# Fitting an antibody to the loops of ycf53

A surface that mixes aromatic rings, charged side chains and exposed backbone poses a chemical problem: a binder must cover the greasy parts without stranding polar groups away from water. Here that surface belongs to the uncharacterized protein ycf53 from Cyanidium caldarium, and the binder is an antibody Fv.

Target: MNRIRFISLILNLDSCDSNIQEYSRLAYVHDLNKLMDENFVSLLLIILKLAKNSKRLQPTYHNVYLFNLLKSYALSEIDGYVLGHFSRGFVNTLMHYKNAQYETLESLLSANNFFEANKFTQQILLELAGEQSKQRNWMYFTDVHSINHQSVSDLNHLWELYSQGNFGFSIQKRIWISVNKNWKKFWKKIGWINSNSKWLKYPGEFMWAVNAPPGHLPLFNQLRGVYVLEFIFDYYL

Starting binder: VH: QVQLVQSGAEVKKPGASVKVSCETSGYTFTSYGISWVRQAPGHGLEWMGFISAFFGDTNYAQKLQGRVTMTTDTSTSTAYMELRSLRSDDTAVYYCARDSWQIENDFDYWGQGTLVTVSS VL: DIQMTQSPSSVSASVGDRVTITCRASQGISSWLAWFQHKPGKAPKLLIYSASSLQSGVPSRFSGSGSGTDFTLTISSLQPEDFATYYCQQYNRYPITFGQGTRLEIK

A model of the two together, with the target as the first chain:
């Protein structure tokens, strides 16, 4: 991969098909790190500013990763150009999400704080399901019907983007369908149960990093049955 | 109000079995698991295992694997723990506790305890 | 299995005293530690979870601290009802394991 290809990816100008595999995504992230230097970072900042001002820039897991990488260089120029234009967060700014809680979720995801991002996702879902779910601190199966479709879609989008397409309800749904909707095969494939079909101990036996099994996060407590997650998969994604 | 009410004390001979019940109320039984914990005289607390009320899935302490069976009855909101091939060192108070899996404050409610005495 | 070691095994103290109990895990458990109070003839009672989070209904004189392998329960001003045995518990992984207990007795 070369620098011209990276510019095309950050601007969504690359017409290449979606033949990048799940493991290719992780290798792709490694290759991006090899190409970064101070001059290229400065060029990318100018390009991002111009693309944002044209209102044609859409978030992808490539440019989300690239934006996070730019932030890691901790140059005062980066603070002035990029953070000033993306103060609400990269994805929130580009998608104009209405819920202020999504700024906090994006901040957690961008910092690779998947444990707190998972907890905060559960809080968001409970609040969307209504006051009774929030007060109980868990969701009755009928409460899922009160959740706004767009809010679930926005939540999922953040998880996909900040995990290089490894996490999110949409990824879980694809895996669930790939095992003919068999819940035990699904849980094993996403790493919620071990090879002996025993539930992992929350929180220490779960993986809180992007190298976890595809679909591993966000968690959804299955001790209360499968209805809520099944409804999300069938009707909100 | 959440309550866990256990069956009464039992006296057993070595080689026998005991089945302790834990009847729950004040919450949705299938929305939580149950852990079992025991305390032998002069000893600390020992976790025995966990059962999911919804699926019936179990995870037993290795020390007890093969001797313990945990079950639930959703129609009565009751969990059961059966310990077989009893030995004198199984003399203990047996507790059930509510287990919230994926919530950090597990074991928030406990049964009153059931004394099981194993003597010849 | 993760072994939990408490210290001291017993403490003799007076009402109003500050008491500190320690718990050490045989390997790292992050913050996944709870503290329980246990009085004879009663069920154990959850005091602290996640190393430092106070359970609802527990008096603020109880506090917890620590991470990794070393943890502390502190009672800032003992009350008559605080004389009991205290247990730490790790819930980082199965099997769940408890410390051997610390008996807090009236002086």
């Amino acid at each position: 991969m070369n620098r011209i290809r990276f510019i095309s990816l950050i601007l969504n100008l690359d017409s290449c098909d979606s033949n990048i595999q799940e493991y290719s995504r992780l290798a792709y992230v490694h290759d991006l790190n090899k190409l970064m230097d101070e001059n290229f970072v400065s060029l990318l900042l100018i390009i991002l500013k111009l693309a944002k001002n044209s209102k044609r820039l859409q978030p992808t897991y490539h440019n989300v990763y690239l934006f996070n990488l730019l932030k890691s260089y901790a140059l005062s120029e980066i603070d002035g150009y990029v953070l000033g234009h993306f103060s609400r967060g990269f994805v929130n700014t580009l998608m104009h999400y209405k819920n202020a809680q999504y700024e906090t979720l994006e901040s957690l995801l961008s910092a690779n704080n998947f444990f707190e991002a998972n907890k905060f996702t559960q809080q968001i879902l409970l609040e969307l399901a209504g006051e009774q779910s929030k007060q109980r601190n868990w969701m009755y199966f009928t409460d899922v019907h009160s959740i706004n479709h767009q809010s679930v879609s926005d939540l999922n989008h953040l998880w996909e983007l900040y995990s290089q397409g490894n996490f999110g309800f949409s990824i879980q749904k694809r895996i669930w369908i790939s095992v003919n909707k068999n819940w035990k095969k699904f849980w094993k494939k996403i790493g919620w149960i071990n090879s002996n079909s025993k539930w992992l101990k929350y929180p220490g036996e779960f993986m809180w990093a992007v190298n976890a099994p595809p679909g591993h996060l966000p968690l959804f407590n299955q001790l209360r049955g499968v209805y809520v997650l099944e409804f999300i998969f069938d009707y909100y994604l | 109000q959440v309550q866990l009410v256990q069956s009464g004390a039992e006296v057993k001979k070595p080689g026998a079995s005991v089945k302790v019940s834990c009847e729950t109320s004040g919450y949705t039984f299938t929305s939580y698991g149950i852990s079992w914990v025991r305390q032998a005289p002069g000893h600390g607390l020992e976790w025995m295992g966990f059962i999911s009320a919804f699926f019936g899935d179990t995870n037993y302490a290795q020390k007890l694997q093969g001797r313990v069976t945990m079950t639930t009855d959703t129609s009565t909101s009751t969990a059961y723990m059966e310990l077989r091939s009893l030995r004198s060192d199984d003399t203990a108070v047996y507790y059930c506790a509510r287990d919230s899996w994926q919530i950090e404050n597990d074991f928030d409610y406990w049964g009153q305890g059931t004394l099981v005495t194993v003597s010849s | 299995d993760i072994q939990m070691t408490q210290s001291p095994s017993s403490v003799s103290a007076s009402v109003g005293d500050r008491v500190t109990i320690t718990c050490r895990a045989s390997q790292g458990i992050s913050s996944w530690l709870a503290w329980f109070q246990h009085k004879p003839g009663k069920a154990p009672k959850l005091l602290i979870y996640s190393a430092s989070s106070l359970q609802s209904g527990v008096p603020s004189r109880f506090s917890g601290s620590g991470s990794g392998t070393d943890f502390t329960l502190t009672i800032s001003s003992l009350q008559p009802e605080d004389f009991a045995t205290y247990y730490c518990q790790q819930y980082n992984r199965y099997p769940i394991t408890f410390g051997q207990g610390t008996r807090l007795e009236i002086k």

Every structure and binding outcome here is predicted rather than measured. Numbering is sequential along each chain, with binder residues marked heavy or light. Each trial edits the parent sequence, meaning the best design so far.

## The light-chain edge and the heavy-chain centre

Problem: Light Tyr91 rests against target Pro203. Say we engineer light Y91G into the binder. Gain, loss, or no real change in predicted binding?

Solution: A large loss. The binder no longer has a reliable placement. Glycine, lacking a side chain, may leave a gap or loosen the loop. The parent sequence stays.

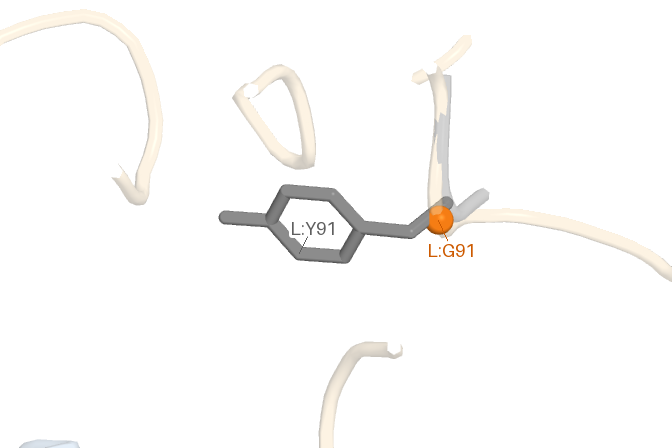
Light Y91G, with the old side chain gray and the new residue orange; target residues, blue when drawn, are outside this view. Each close-up shows one of several predicted models, with close polar atoms joined by dashes; the discussion ignores those that don't recur across predictions.

Problem: Heavy Tyr32 hydrogen-bonds to target Trp138, and the backbone of heavy Ser100 to target Asn221. True or false: with heavy Y32K + S100K, the binder is predicted to bind less well than the parent sequence.

Solution: True, and both edits are dropped. Neither lysine finds a lasting partner, and heavy Ser31 loses its hydrogen bond to target Arg224. Added positive charge near that arginine is plausibly repelled.

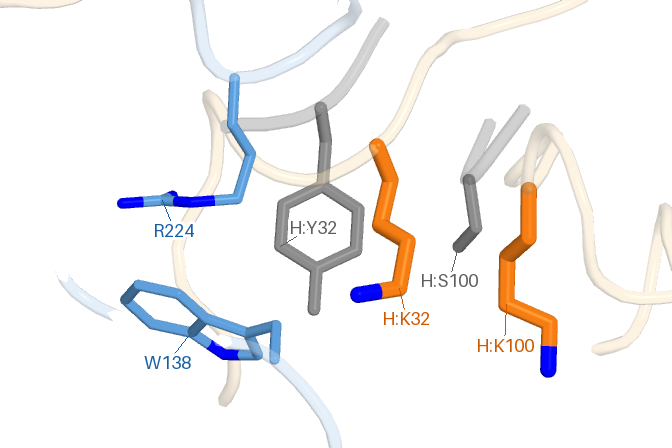
Heavy Y32K + S100K with target Trp138 and Arg224.

Problem: Heavy Trp101 nestles among target Trp199, Phe206, Asn221, Gln222 and Leu223 and hydrogen-bonds to the backbone of target Leu200. Its own backbone, like that of heavy Ser100, bonds to target Asn221. Does heavy S100W + W101K reduce predicted affinity?

Solution: Yes, greatly, so the parent sequence stands. No dependable binding arrangement emerges. Lysine probably suits the aromatic hollow poorly, though the new tryptophan could also crowd the loop.

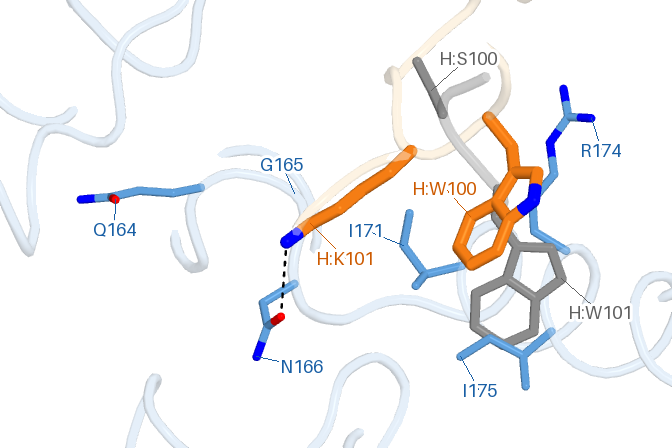
Heavy S100W + W101K, with the old binder overlaid on the new pose, near target Gln164, Asn166 and Arg174.

## Around target Arg224

Problem: Heavy Phe54 lies against target Arg224 and Gly225, and light Tyr91 against target Pro203. Say we introduce heavy F54Y + light Y91Q. Gain, loss, or no real change in modelled binding?

Solution: No real change, and the pair is set aside. Heavy Tyr54 keeps the same partners, while light Gln91 only grazes the target. Set beside the glycine result, this suggests that light position 91 needs a side chain, but not necessarily a ring.

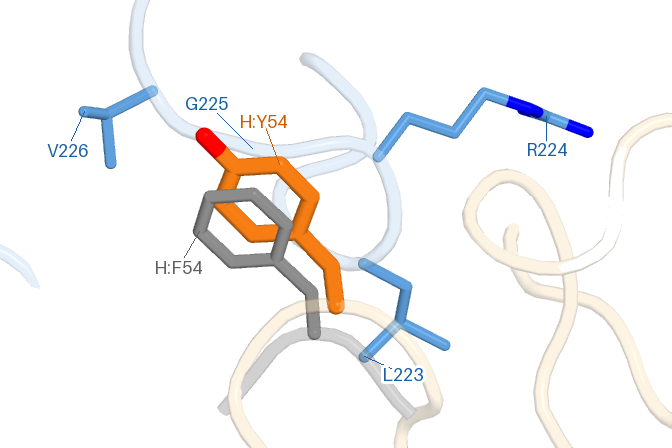
Heavy F54Y with target Leu223, Arg224, Gly225 and Val226.

Problem: Heavy Phe54 still touches target Arg224 and Gly225, and heavy Ser100 bonds through its backbone to target Asn221. True or false: heavy F54Y + S100E weakens predicted binding.

Solution: False; it is predicted to bind better and becomes the parent sequence. Heavy Glu100 lies along target Arg224 and forms a salt bridge, while heavy Tyr54 keeps the old ring's contacts. Charge pairing is the likely explanation, consistent with the lysine result, although neither edit is tested alone.

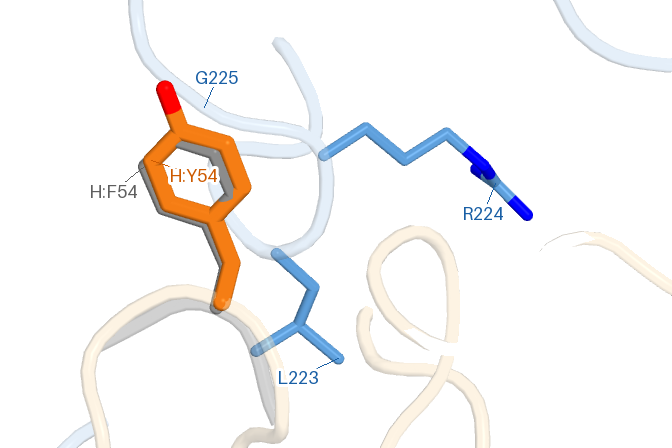
Heavy F54Y with target Leu223, Arg224 and Gly225.

Problem: Heavy Ser31 contacts target Trp138 and Arg224, while heavy Ile103 just brushes target Asn137 and Tyr202. Does heavy S31M + I103Y reduce computed affinity?

Solution: No, it leaves it about as is, and neither edit is kept. Heavy Met31 retains the serine's contacts, and heavy Tyr103 hydrogen-bonds to the backbone of target Asn137. The contacts do not explain why that extra bond brings no benefit.

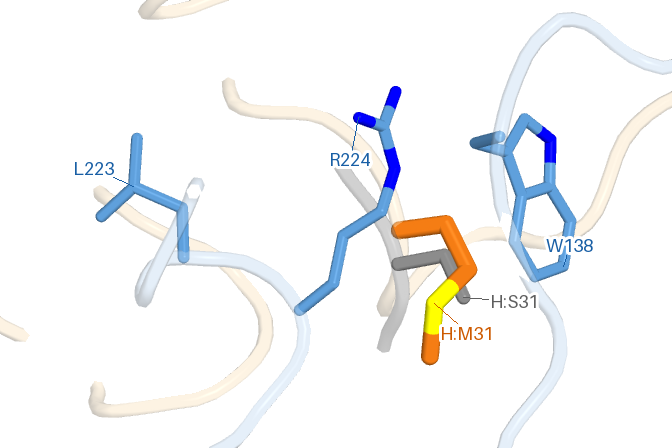
Heavy S31M with target Trp138, Leu223 and Arg224.

## CDR-H2 and the rim of the site

Problem: Heavy Phe50 touches target Leu223, and heavy Asp57 hydrogen-bonds to target Trp199. Say we make heavy F50V + D57M. Gain, loss, or no real change in predicted binding?

Solution: No real change, so the parent sequence stays. Heavy Val50 makes no persistent contact, while heavy Met57 settles against target Trp199. The new packing may offset what is lost.

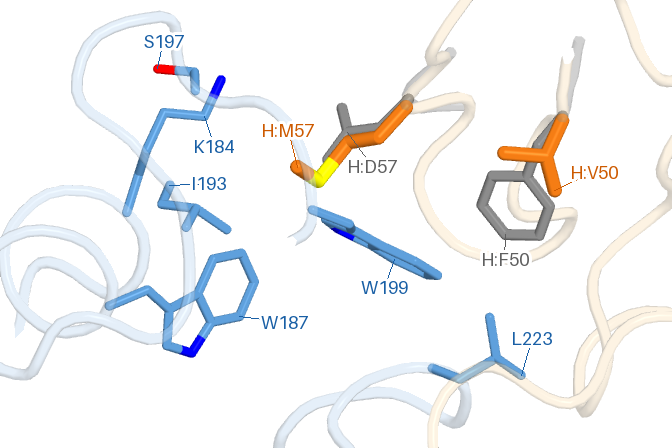
Heavy F50V + D57M with target residues including Lys184, Trp187, Trp199 and Leu223.

Problem: Heavy Tyr54 meets target Arg224 and Gly225, and light Trp32 covers target Phe115 and Pro203. True or false: with heavy Y54F + light W32Q, modelled binding falls short of the parent sequence's.

Solution: True, by a wide margin, and the pair is dropped. The binder's position becomes uncertain. Since the starting design accommodates heavy Phe54, losing the tryptophan's broad nonpolar face is the likelier cause, though unproven.

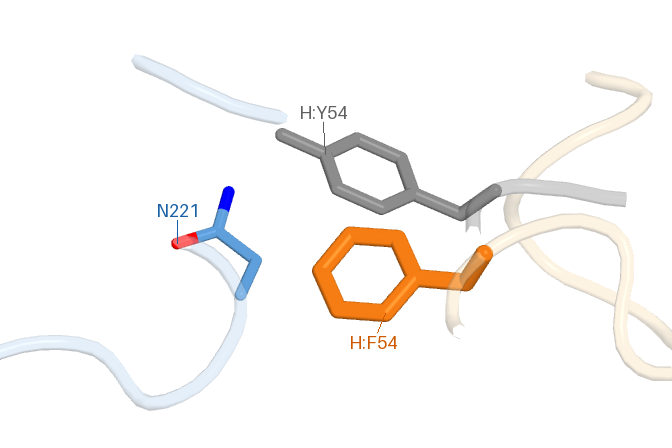
Heavy Y54F, with the old binder overlaid on the new pose, near target Asn221.

Problem: Heavy Glu104 forms a salt bridge with target Lys119, and heavy Tyr54 sits against target Arg224 and Gly225. Does heavy Y54F + E104Q reduce expected affinity?

Solution: Yes, sharply, so the parent sequence remains. The complex cannot be modelled with confidence. Glutamine keeps glutamate's shape but not its charge, which points to the salt bridge, although the accompanying edit may contribute.

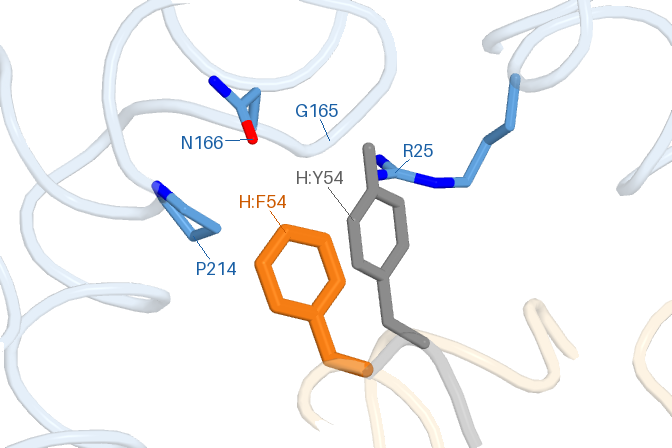
Heavy Y54F, with the old binder overlaid on the new pose, near target Arg25, Gly165, Asn166 and Pro214.

Problem: Heavy Phe50 leans on target Leu223, and light Ile96 on target Lys201. Say we build in heavy F50W + light I96L. Gain, loss, or no real change in computed binding?

Solution: A slight gain, and both edits carry forward. Heavy Trp50 reaches target Trp199 as well as Leu223, while light Leu96 stays on target Lys201. The larger ring may fill the space better, but the two effects are not separated.

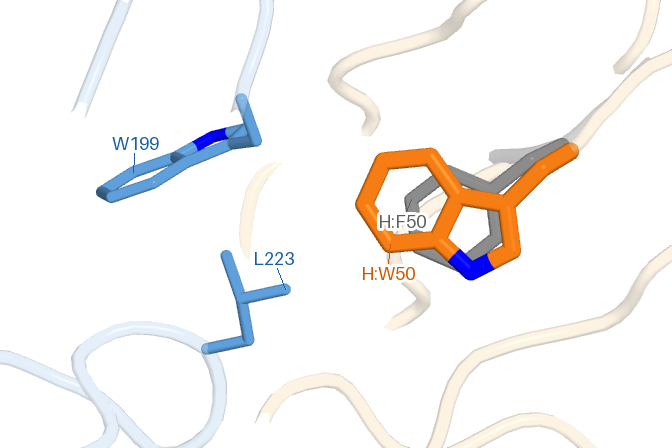
Heavy F50W with target Trp199 and Leu223.

Problem: Heavy Tyr54 now spans target Leu223, Arg224 and Gly225. True or false: with heavy Y54T, the binder is expected to bind less well.

Solution: True, though only slightly, and tyrosine stays. Heavy Thr54 hydrogen-bonds to the backbone of target Leu223 but gives up the ring's packing. It is probably too short to cover this stretch of loop.

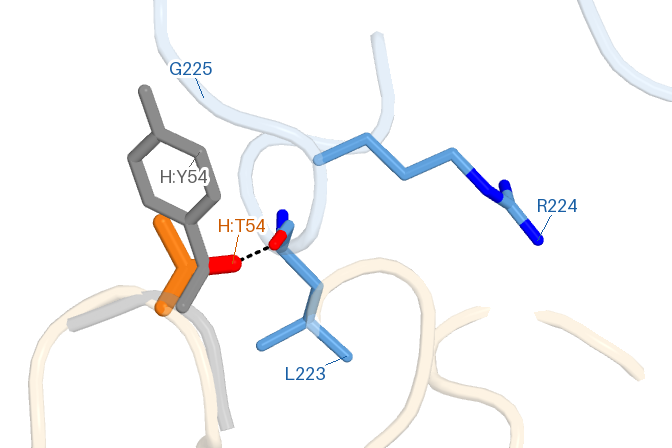
Heavy Y54T with target Leu223, Arg224 and Gly225.

## CDR-H3 and its neighbours

Problem: Heavy Gln102 contacts target Tyr202, Leu219 and Asn221, hydrogen-bonding to the backbone of the last. Does heavy Q102L reduce predicted affinity?

Solution: No, it raises it, giving a new parent sequence. Heavy Leu102 loses the hydrogen bond but keeps those neighbours and adds target Phe206 and Phe220. This largely nonpolar pocket probably prefers leucine to an amide that is costly to strip of water.

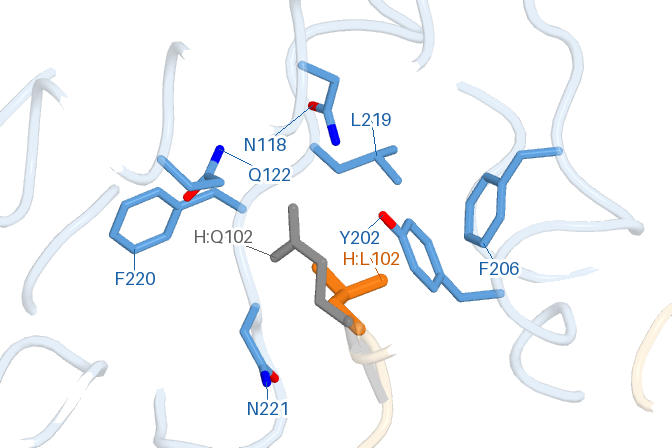
Heavy Q102L with target residues including Tyr202, Phe206, Leu219, Phe220 and Asn221.

Problem: Heavy Trp101 touches target Trp192, Trp199, Phe206, Asn221 and Leu223 and bonds to the backbone of target Leu200. Light Tyr94 lies along target Lys201, with a backbone bond to target Glu205. Say we engineer heavy W101F + light Y94D. Gain, loss, or no real change in modelled binding?

Solution: A large loss, and neither edit is kept. Heavy Phe101 loses target Trp192 and the Leu200 bond. Light Asp94 keeps its backbone bond but no longer covers target Lys201. The smaller ring's lack of a hydrogen-bond donor, the new negative charge beside target Glu205, or both could be responsible.

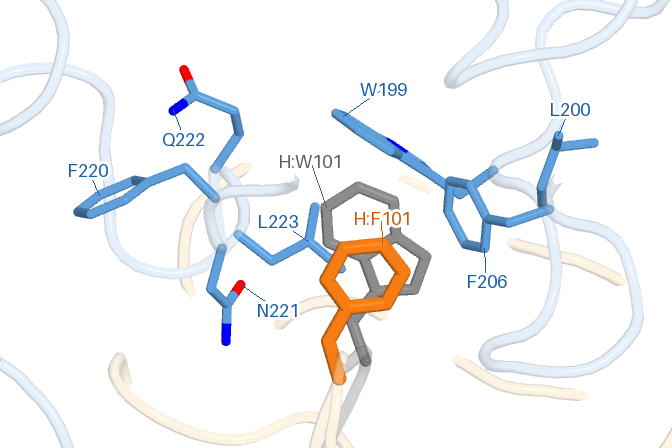
Heavy W101F with target residues including Trp199, Leu200, Phe206 and Leu223.

Problem: Heavy Tyr54 covers target Leu223, Arg224 and Gly225, while heavy Ile103 hardly reaches target Tyr202. True or false: heavy Y54M + I103V weakens predicted binding.

Solution: False; it is predicted to bind about as well, and the parent sequence stays. Heavy Met54 covers the same residues, and heavy Val103 remains peripheral. Reach may matter more than aromaticity at heavy position 54.

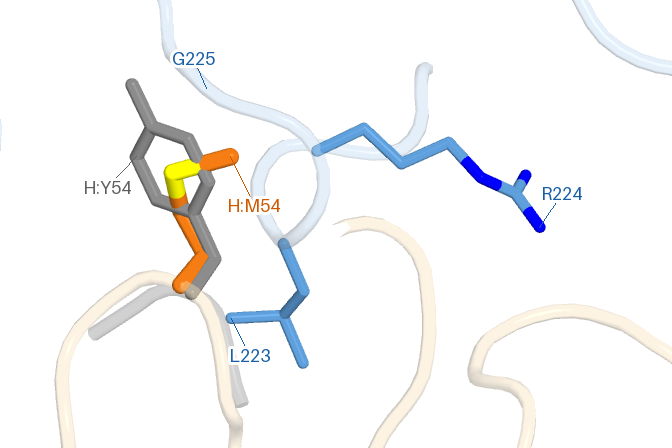
Heavy Y54M with target Leu223, Arg224 and Gly225.

## The whole interface

The top-ranked variant carries heavy F50W + F54Y + S100E + Q102L and light I96L. It is predicted to bind far better than the start, with a confidently modelled interface.

Final binder: VH: QVQLVQSGAEVKKPGASVKVSCETSGYTFTSYGISWVRQAPGHGLEWMGWISAYFGDTNYAQKLQGRVTMTTDTSTSTAYMELRSLRSDDTAVYYCARDEWLIENDFDYWGQGTLVTVSS VL: DIQMTQSPSSVSASVGDRVTITCRASQGISSWLAWFQHKPGKAPKLLIYSASSLQSGVPSRFSGSGSGTDFTLTISSLQPEDFATYYCQQYNRYPLTFGQGTRLEIK

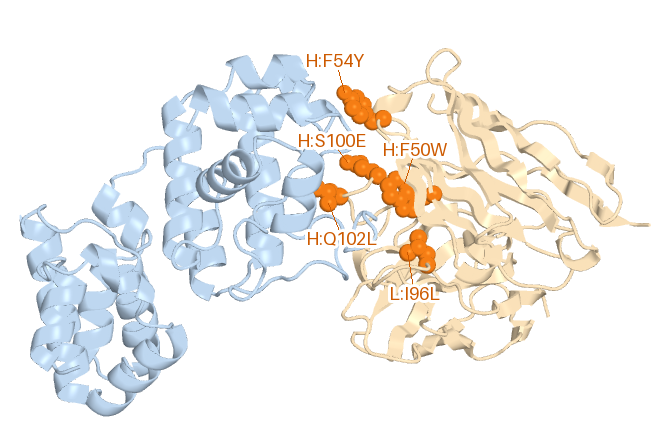
The final complex, with the target pale blue, the binder pale orange and side chains that differ from the start as orange spheres.

The predictions favor a nonpolar core, with heavy Trp101 and Leu102 seated among the target's aromatic residues. Around it they favor acids facing the target's positive charges: heavy Glu100, Glu104 and Asp106 against target Arg224, Lys119 and Lys201 respectively, though the last pairing is untested. Large side chains suit heavy positions 50 and 54 near target Leu223, and the rings of light Trp32 and Tyr94 appear worth keeping. Heavy positions 31, 57 and 103 seem more tolerant.

The predictions disfavor lysines near target Arg224 or in the core, neutralizing heavy Glu104, shrinking heavy Trp101, polar replacements for those two light-chain rings, and glycine at light position 91. Of these cautions, only the last rests on an edit tested alone.